Mutating a nanobody against a bacterial ParE-like toxin

The target is a bacterial ParE-like toxin domain-containing protein.

Target sequence: MHYTTQRFWQCYNVLPESVQRTADECYELLKVDPSHPSLHFKKLGNKYWSVRAGLSYRALGVEVENGISWFWIGTHAEYDKLVGKL

Starting nanobody, numbered sequentially along the chain: DVQLVESGGGLVQAGGSLRLSCAASGFTISDNSMYWGRQAPGKGREWVSGIFVSLGAPAYASSVKGRFTISRDNAKNTLYLQMNNLKPEDTALYYCAKRRRTGGGIRFDDDFFYWGQGTQVTVSS

Structure prediction before any mutation:
């Protein structure tokens, strides 16, 4: 299952509308076609997961008992900083 | 305003093919992500296929991948679903959809989509 946190939506709500549309498309895909080539859905280390939301944006989730809880979305540059500190 | 009109449904034997059409008005189909969904009796709505503005390839539910093909004709402002090798479990009301606003994430519900009235597909054994 896929879940989203309040922090995820706080990050999402400040994105440009075009990026929000791409994120919505990616989220729809995660539910039904997680291997879709546009997603680049992959595990990071022991418990984290990432997807691409277009070329310049990324989302991060953490593994939970029944799936993945998505807690952040932002730019590729911000993603690189966060992933380097996981 | 936004209107979506589905056609091309009917009764077909298992193994057969149908092509559904969705005529769109009130917006330009090439500027919008477009979707097909279906609803079988006594079940919730099921996402079937999507064609995207921002993503490179169309997407399909696992139950239809390899059998169904989504496409569009921008000159006619029309969305299509080619359905091959139909099975009785494909029996449903099929409708096309357009996202009306951002947010909501993984939901496929009326608050975030415009929907057509649907076209019935019935697959007999």
């Amino acid at each position: 299952m896929h879940y989203t946190t309040q922090r995820f939506w706080q990050c999402y709500n400040v994105l440009p509308e075009s990026v929000q549309r791409t994120a919505d498309e990616c989220y729809e895909l995660l539910k039904v076609d997680p291997s879709h080539p546009s997603l680049h859905f992959k595990k990071l280390g022991n418990k984290y997961w990432s997807v691409r939301a277009g070329l310049s944006y990324r989302a991060l989730g953490v593994e939970v008992e029944n799936g993945i809880s998505w807690f952040w979305i932002g730019t590729h540059a911000e993603y690189d900083k966060l992933v380097g500190k996981l | 305003d936004v209107q979506l009109v589905e056609s091309g449904g009917g009764l077909v034997q298992a193994g057969g093919s149908l092509r559904l059409s969705c005529a769109a008005s009130g917006f330009t189909i090439s500027d919008n992500s477009m979707y097909w969904g279906r609803q079988a009796p006594g079940k919730g709505r099921e996402w079937v296929s999507g064609i995207f503005v921002s993503l490179g390839a169309p997407a399909y539910a696992s139950s239809v991948k390899g059998r169904f093909t989504i496409s569009r004709d921008n000159a006619k402002n029309t969305l299509y679903l080619q359905m091959n090798n139909l099975k009785p479990e494909d029996t449903a009301l099929y409708y096309c959809a357009k996202r009306r606003r951002t947010g909501g994430g993984i939901r496929f519900d009326d608050d975030f989509f415009y929907w057509g009235q649907g076209t019935q597909v019935t697959v007999s054994s």

All structures and outcomes here are computed, and none is measured in an assay.

Problem: The binder's Tyr35 hydrogen-bonds to and rests against target Glu28, while its Ala57 makes a backbone hydrogen bond with target His36. Before Tyr35Asn with Ala57Lys is ordered, is it predicted to hurt binding?

Solution: No, it is essentially neutral and is not kept. Asn35 retains the Glu28 bond, Lys57 only grazes His36, and the binder shifts. The ring at position 35 seems dispensable here.

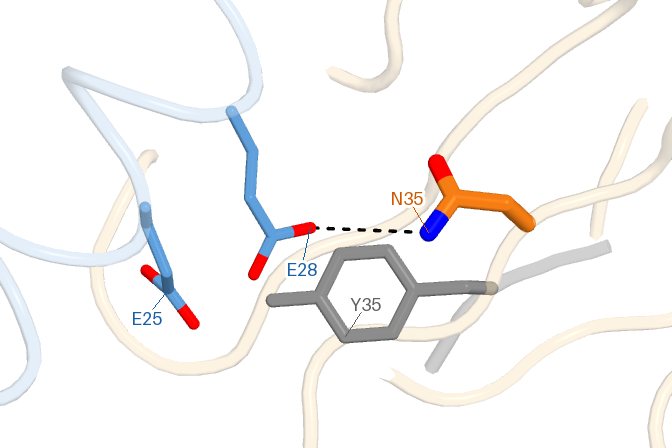
Tyr35Asn near target Glu25 and Glu28, with the old side chain gray, the new one orange and target residues blue. These views use one predicted model apiece and draw its polar contacts as dashes; the description keeps to bonds found in a majority of the models.

Problem: Binder Arg99 forms salt bridges with target Asp24 and Glu28, and binder Phe113 brushes Glu28. Is the Arg99Ile, Phe113Tyr mutant expected to bind worse?

Solution: No, about equally, and the working design stands. The mutant cannot be placed reliably, but the result suggests that those salt bridges are not essential.

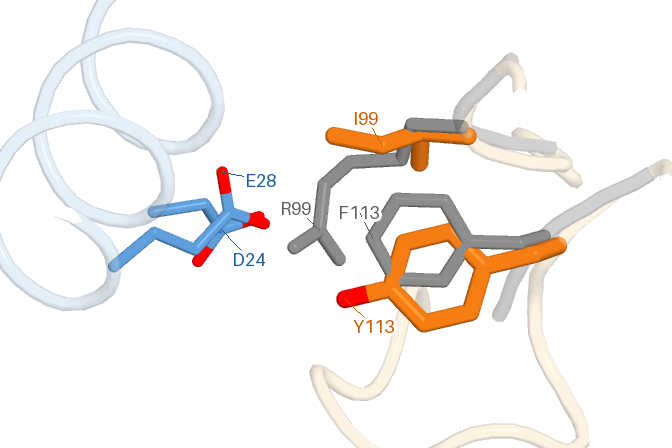
Arg99Ile and Phe113Tyr laid onto the earlier pose, with target Asp24 and Glu28.

Problem: Binder Ala57 meets target His36 through a backbone bond, and Arg99 pairs with target Asp24 and Glu28. Does Ala57Ile with Arg99Pro lose or gain predicted affinity?

Solution: It gains, and becomes the working design. Ile57 lies against target Leu29 and His36, while Pro99 has no lasting contact. Added hydrophobic packing may outweigh the lost salt bridges, though neither mutation is tested alone.

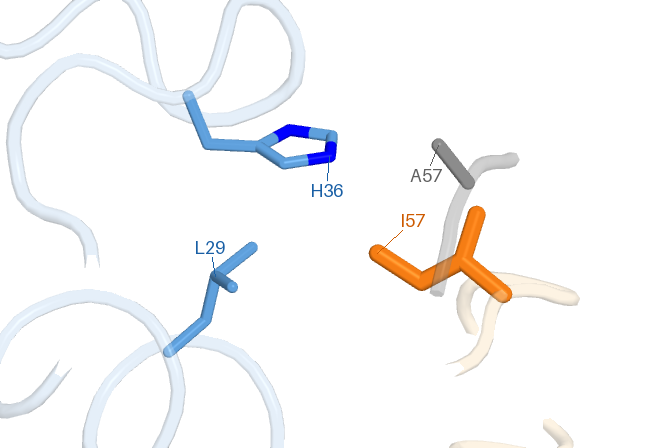
Ala57Ile with target Leu29 and His36.

Problem: Binder Phe52 covers target Glu25, Glu28 and Leu29, and Leu55 touches target Glu25 and Cys26. Would Phe52Met with Leu55Phe change predicted binding?

Solution: Yes, it weakens, and the pair is dropped. The new contacts are uncertain. Flexible methionine may cover the helix less well than a flat ring, or Phe55 may be too bulky.

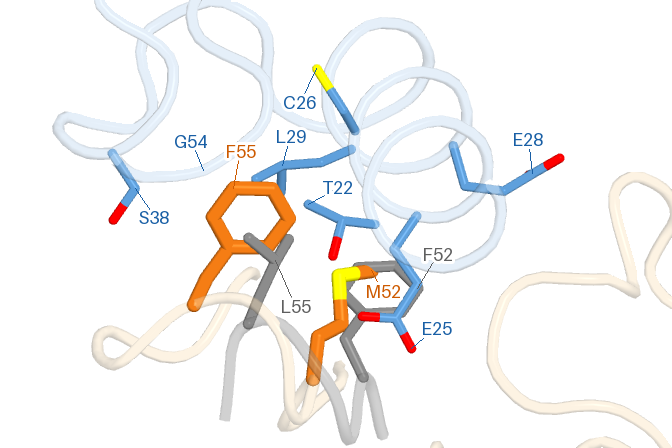
Leu55Phe and Phe52Met among target residues including Glu25, Cys26, Glu28 and Leu29.

Problem: Binder Tyr35 now only skims target Glu25 and Glu28, while Phe52 presses on both and on target Leu29. Is Tyr35Asn with Phe52Arg a predicted improvement?

Solution: No, a large regression, with no dependable pose, and it is discarded. Asn35 is tolerated in an earlier pair, so suspicion falls on replacing the Phe52 ring with a charged chain.

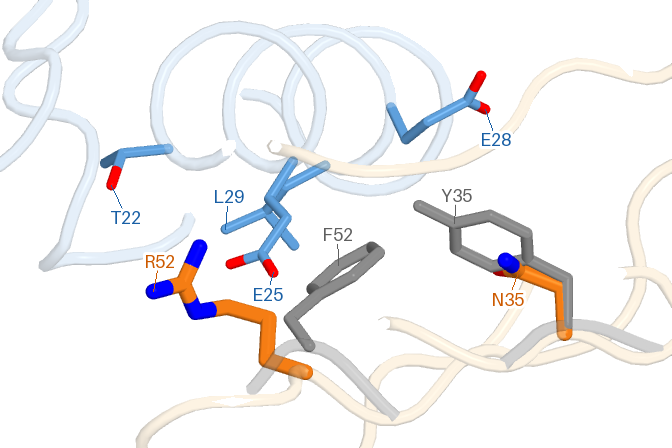
Phe52Arg and Tyr35Asn laid onto the earlier pose, with target Thr22, Glu25, Glu28 and Leu29.

Problem: Binder Gly105 makes a backbone hydrogen bond with target Lys31, and Phe52 sits on target Glu25, Glu28 and Leu29. Is Phe52Met with Gly105Arg expected to hurt binding?

Solution: Yes, predicted binding suffers, and neither is kept. The pose is unresolved. Met52 again accompanies a loss, hinting that the ring matters, although Arg105 could also be repelled by target Lys31.

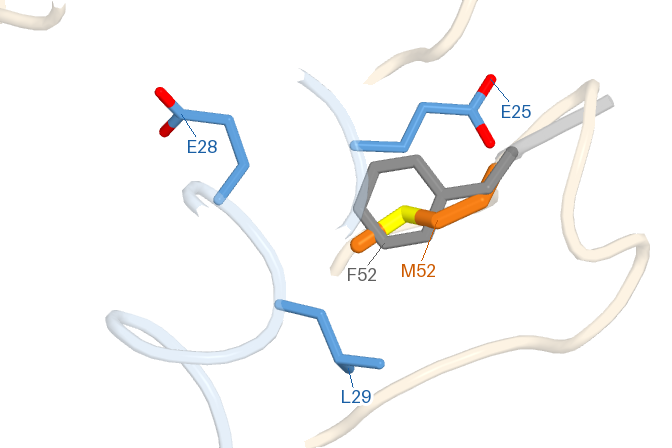
Phe52Met with target Glu25, Glu28 and Leu29.

Problem: Binder Ile106 nestles among target Phe8, Trp9, Tyr12 and Tyr27, while binder Phe108 has no stable contact. Is the Ile106Leu, Phe108Asn mutant predicted to bind worse?

Solution: No, better, and both carry forward. Leu106 touches the same four rings, and Asn108 hydrogen-bonds to target Tyr27 and the backbone of target His2. A better hydrophobic fit, the new bonds, or both may be responsible.

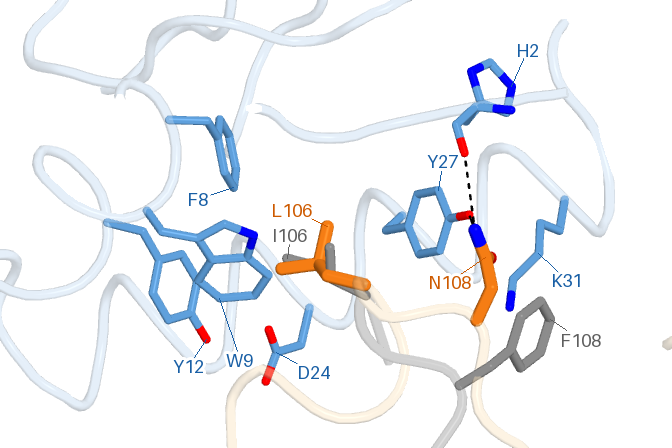
Ile106Leu and Phe108Asn among target residues including His2, Phe8, Trp9, Tyr12 and Tyr27.

Problem: Binder Ile57 leans on target His36. Does Ile57Leu lose or gain affinity relative to the working design?

Solution: It loses predicted affinity, so isoleucine stays. Leu57 still meets His36, but binder Ser33 and Ser54 each lose a hydrogen bond to target Glu25, and Phe52 leaves target Glu28. The cost may lie in these disturbed neighbours.

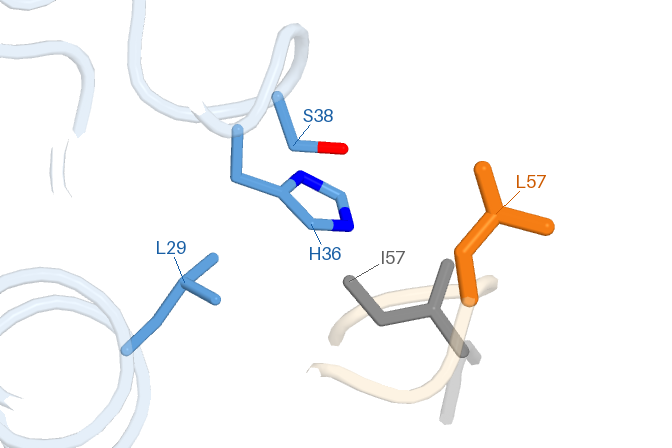
Ile57Leu with target Leu29, His36 and Ser38.

Problem: Binder Ala59 lightly touches target Leu29, Val32 and His36, and Thr102 rests on target Gln20. Does Ala59Asn with Thr102Ser improve modelled binding?

Solution: No, it is a severe regression and is set aside. No reliable pose emerges to explain it. Asparagine may be too large or polar beside Leu29 and Val32, or threonine's methyl group may be missed.

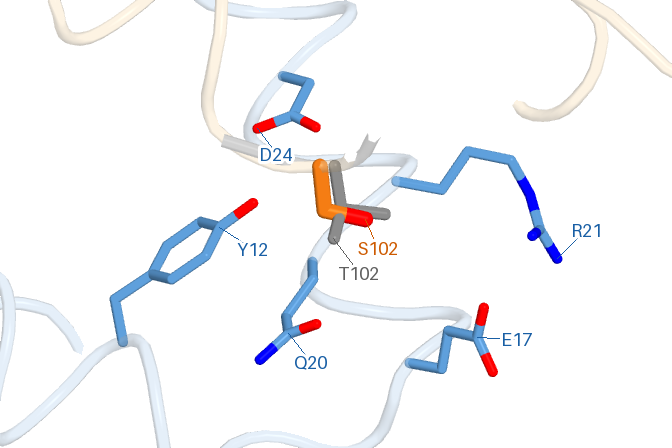
Thr102Ser among target residues including Gln20, Arg21 and Asp24.

Problem: Binder Val53 makes a backbone hydrogen bond with target Glu25, and Thr102 contacts target Gln20. Before ordering Val53Leu with Thr102Pro, should we expect it to hurt binding?

Solution: Yes, predicted binding suffers greatly, and the pair is rejected. Leu53 keeps the bond, but Pro102 scarcely reaches Gln20, and Asn108 loses its bond to target Tyr27. Proline's rigid backbone may distort the CDR3 loop.

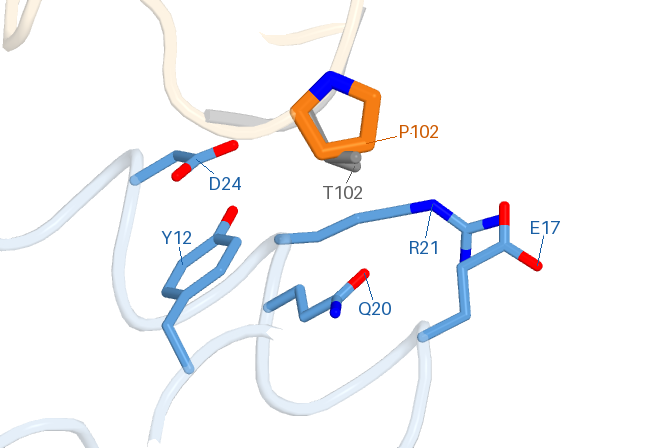
Thr102Pro among target residues including Tyr12, Gln20 and Asp24.

Problem: Binder Ser54 touches target Thr22 and hydrogen-bonds to target Glu25, while Ile57 lies on target His36. Is the Ser54Asp, Ile57Glu mutant expected to bind worse?

Solution: Yes, worse, so the working design stays. Asp54 gains a salt bridge with target Arg21 but sits near the like charge of Glu25, and Glu57 hardly meets His36. Lost packing at position 57 is a plausible cost, perhaps alongside that repulsion.

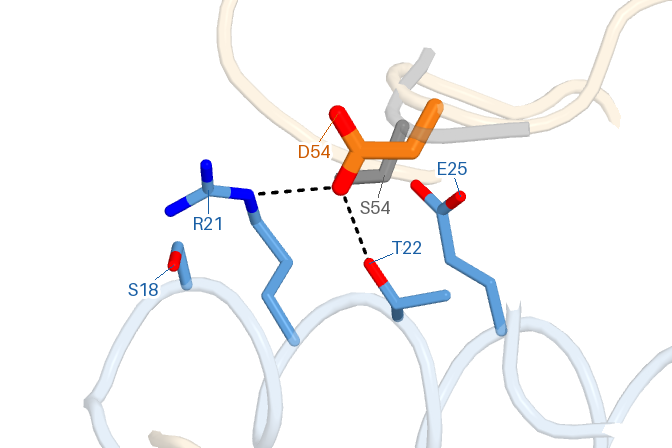
Ser54Asp with target Ser18, Arg21, Thr22 and Glu25.

Problem: Binder Phe52 spans target Glu25, Glu28 and Leu29, and Ser54 engages target Thr22 and Glu25. Does Phe52Val with Ser54Lys lose or gain affinity?

Solution: It loses a great deal of predicted affinity and is dropped. Its placement is uncertain, but valine probably covers too little of the helix, and lysine could be repelled by target Arg21.

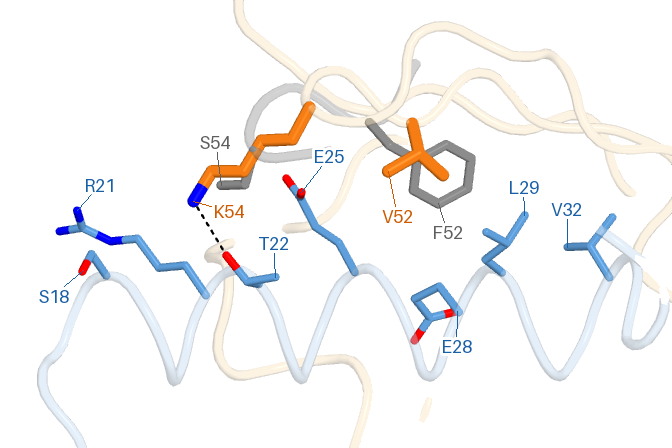
Ser54Lys and Phe52Val among target residues including Arg21, Glu25, Glu28 and Leu29.

Problem: Binder Pro58 makes only glancing contact with target His36. Would the Pro58Ile mutant bind any differently?

Solution: Yes, it is predicted to bind more strongly and becomes the working design. Ile58 touches His36 just as faintly, so the contacts do not explain the gain. Removing proline may let CDR2 relax.

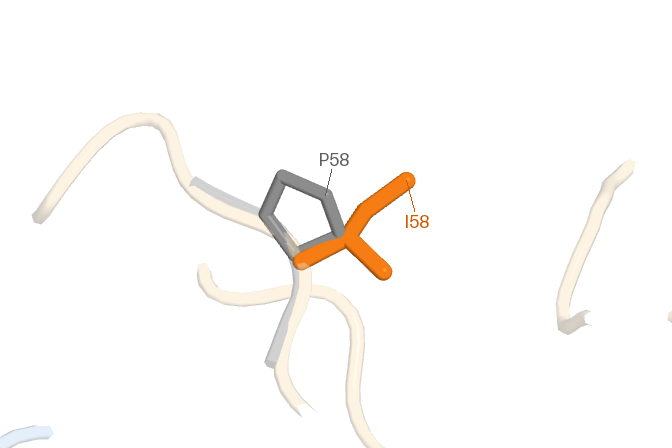
Pro58Ile, with no target residue near enough to be drawn.

Problem: Binder Ser54 contacts target Thr22 and Glu25, and Ile57 now meets target Leu29 and His36. Is Ser54Asp with Ile57Leu an improvement?

Solution: No, predicted binding is neither better nor worse, and the pair is not adopted. Leu57 keeps both contacts, while Asp54's salt bridge with target Arg21 may offset its closeness to Glu25. This hints that Glu57 is the liability in the earlier Asp54 mutant, though the backgrounds differ.

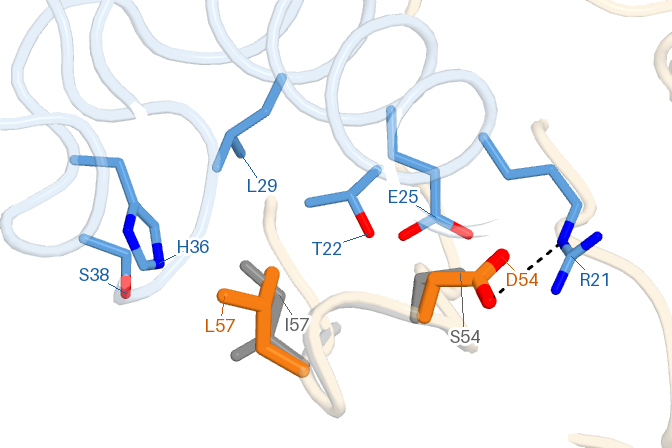
Ser54Asp and Ile57Leu among target residues including Arg21, Glu25, Leu29 and His36.

Problem: Binder Gly105 skims target Tyr27, Glu28 and Lys31, and binder Asn108 hydrogen-bonds to that tyrosine. Is Gly105Pro with Asn108Asp predicted to hurt binding?

Solution: No, it is essentially neutral and is left behind. Pro105 settles against target Trp9, Asp108 holds no steady contact, and Leu106 loses target Phe8 and Tyr12. Gains and losses may cancel.

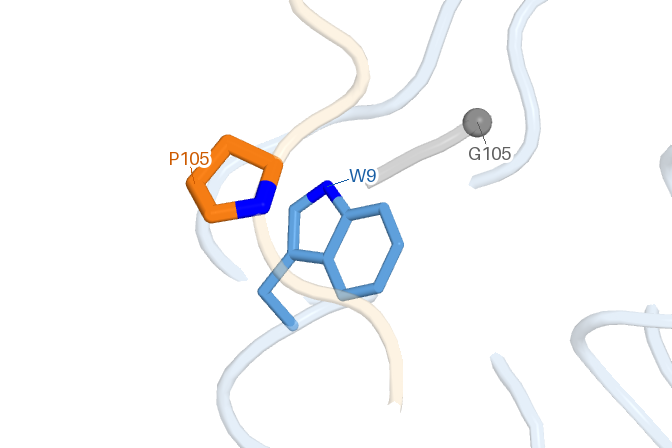
Gly105Pro beside target Trp9, with the old binder laid onto the new pose.

Problem: Binder Ile57 rests on target Leu29 and His36, while binder Phe112 has no persistent target contact. Is the Ile57Leu, Phe112Ala mutant expected to bind worse?

Solution: No, better, and both enter the working design. Leu57 keeps the same partners, Ala112 finds none, and Asn108 loses its bond to target Tyr27, so contacts offer no explanation. Because Leu57 brings no gain in earlier mutants, an indirect effect of Ala112 on the loop is plausible but unproven.

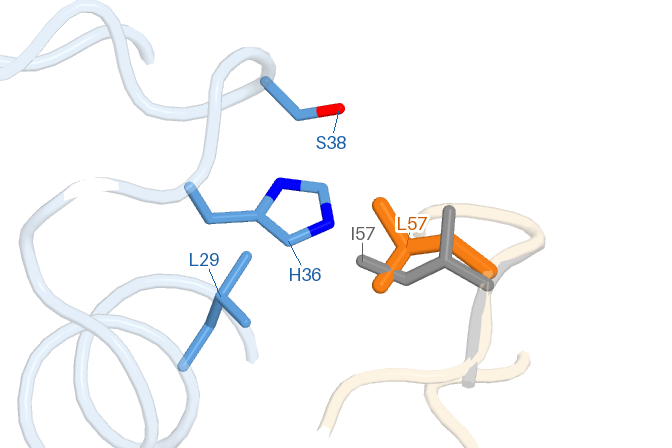
Ile57Leu with target Leu29, His36 and Ser38.

Problem: Binder Ala59 grazes target Leu29, Val32 and His36, and Gly103 makes backbone hydrogen bonds with target Tyr12 and Asp24. Does Ala59Thr with Gly103Val lose or gain affinity?

Solution: Predicted affinity falls sharply, and the mutant is discarded. Thr59 stays marginal, Val103 loses both bonds, and the binder shifts, breaking its Lys65 salt bridge with target Asp33. The loop may need glycine's small size and flexibility to approach the target.

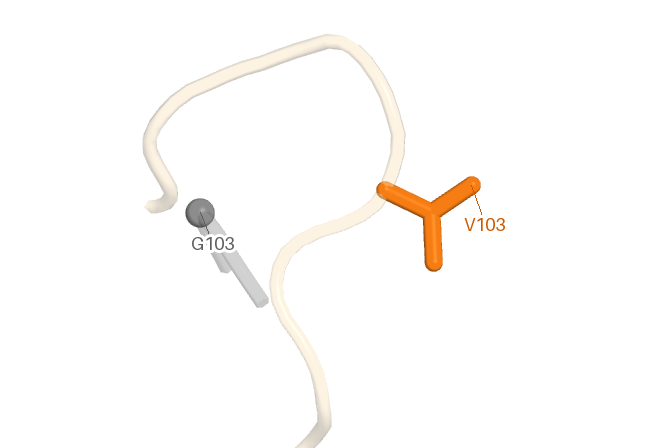
Gly103Val, with the old binder laid onto the new pose and no target residue near enough to be drawn.

Problem: Binder Ser54 touches target Thr22 and bonds to target Glu25, while Ile58 brushes target His36. Would Ser54Glu with Ile58Ser change predicted binding?

Solution: No, essentially not, and the working design is unchanged. Glu54 pairs with target Arg21 and keeps the backbone bond to Glu25, while Ser58 remains peripheral. The salt bridge may only compensate for serine's lost bond and Leu57's lost contact with target Leu29.

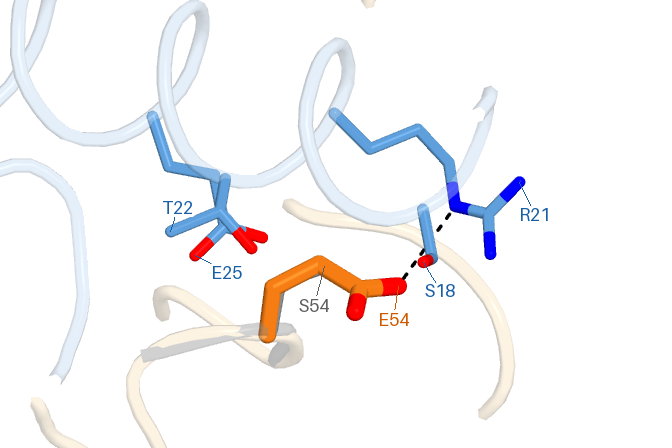
Ser54Glu with target Ser18, Arg21, Thr22 and Glu25.

Problem: Binder Arg107 lies against target Trp9, and Phe113 against target Glu28. Does Arg107Tyr with Phe113His improve predicted binding?

Solution: No, it is a large regression and is not kept. Tyr107 touches target Trp9 and Tyr27 and bonds to target Asp24, and His113 bonds to Glu28. However, the binder shifts, and its Trp47 and Lys65 lose contacts with target Glu28, Lys31 and Asp33. Those framework losses may outweigh the local gains.

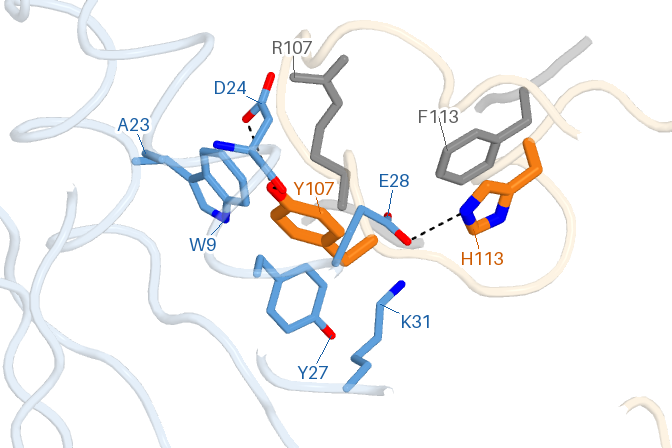
Arg107Tyr and Phe113His among target residues including Trp9, Asp24, Tyr27 and Glu28.

The best design overall carries Ala57Leu, Pro58Ile, Arg99Pro, Ile106Leu, Phe108Asn and Phe112Ala. It has a confidently modelled interface and is predicted to bind far better than the starting nanobody.

Final sequence: DVQLVESGGGLVQAGGSLRLSCAASGFTISDNSMYWGRQAPGKGREWVSGIFVSLGLIAYASSVKGRFTISRDNAKNTLYLQMNNLKPEDTALYYCAKPRRTGGGLRNDDDAFYWGQGTQVTVSS

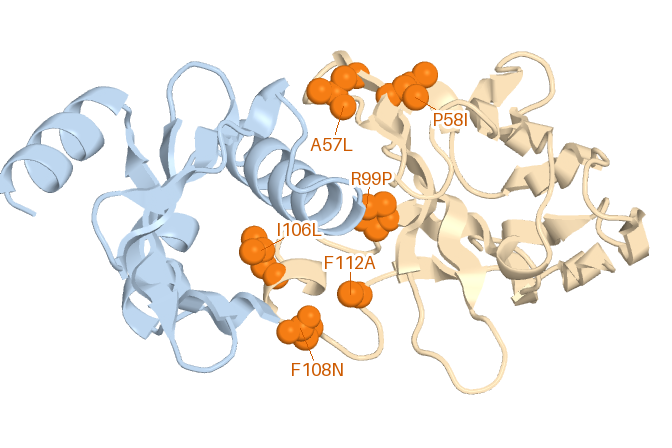
The final complex, with the target pale blue, the binder pale orange and side chains that differ from the start as orange spheres.

The predictions favor a binder that covers the target helix around Glu25, Glu28 and Leu29. Phenylalanine suits binder position 52, since every mutant replacing it fares worse, although each carries a second mutation. Binder Ser33, Ser54 and backbone bonds at positions 53 to 55 hold target Glu25, and a branched hydrophobic residue at 57 covers target Leu29 and His36. Whether isoleucine or leucine serves better there may depend on the surrounding sequence, and isoleucine is preferred to proline at 58.

In CDR3, the predictions favor threonine at 102 against target Gln20, glycine at 103 for backbone bonds with target Tyr12 and Asp24, an aliphatic side chain at 106 in the target's aromatic cluster, and Arg107 against target Trp9. The framework appears to matter too, with Trp47 on target Glu28, Lys31 and Val32, and Lys65 paired with target Asp33.

Added charge pairing offers little: an acidic residue at binder position 54 reaches target Arg21 without a net predicted gain, and the Arg99 salt bridges can be given up. Judging from paired mutations, the changes to avoid are removing the Phe52 ring, enlarging Ala59, altering Thr102 or Gly103, and adding loop contacts at the expense of those made by the framework.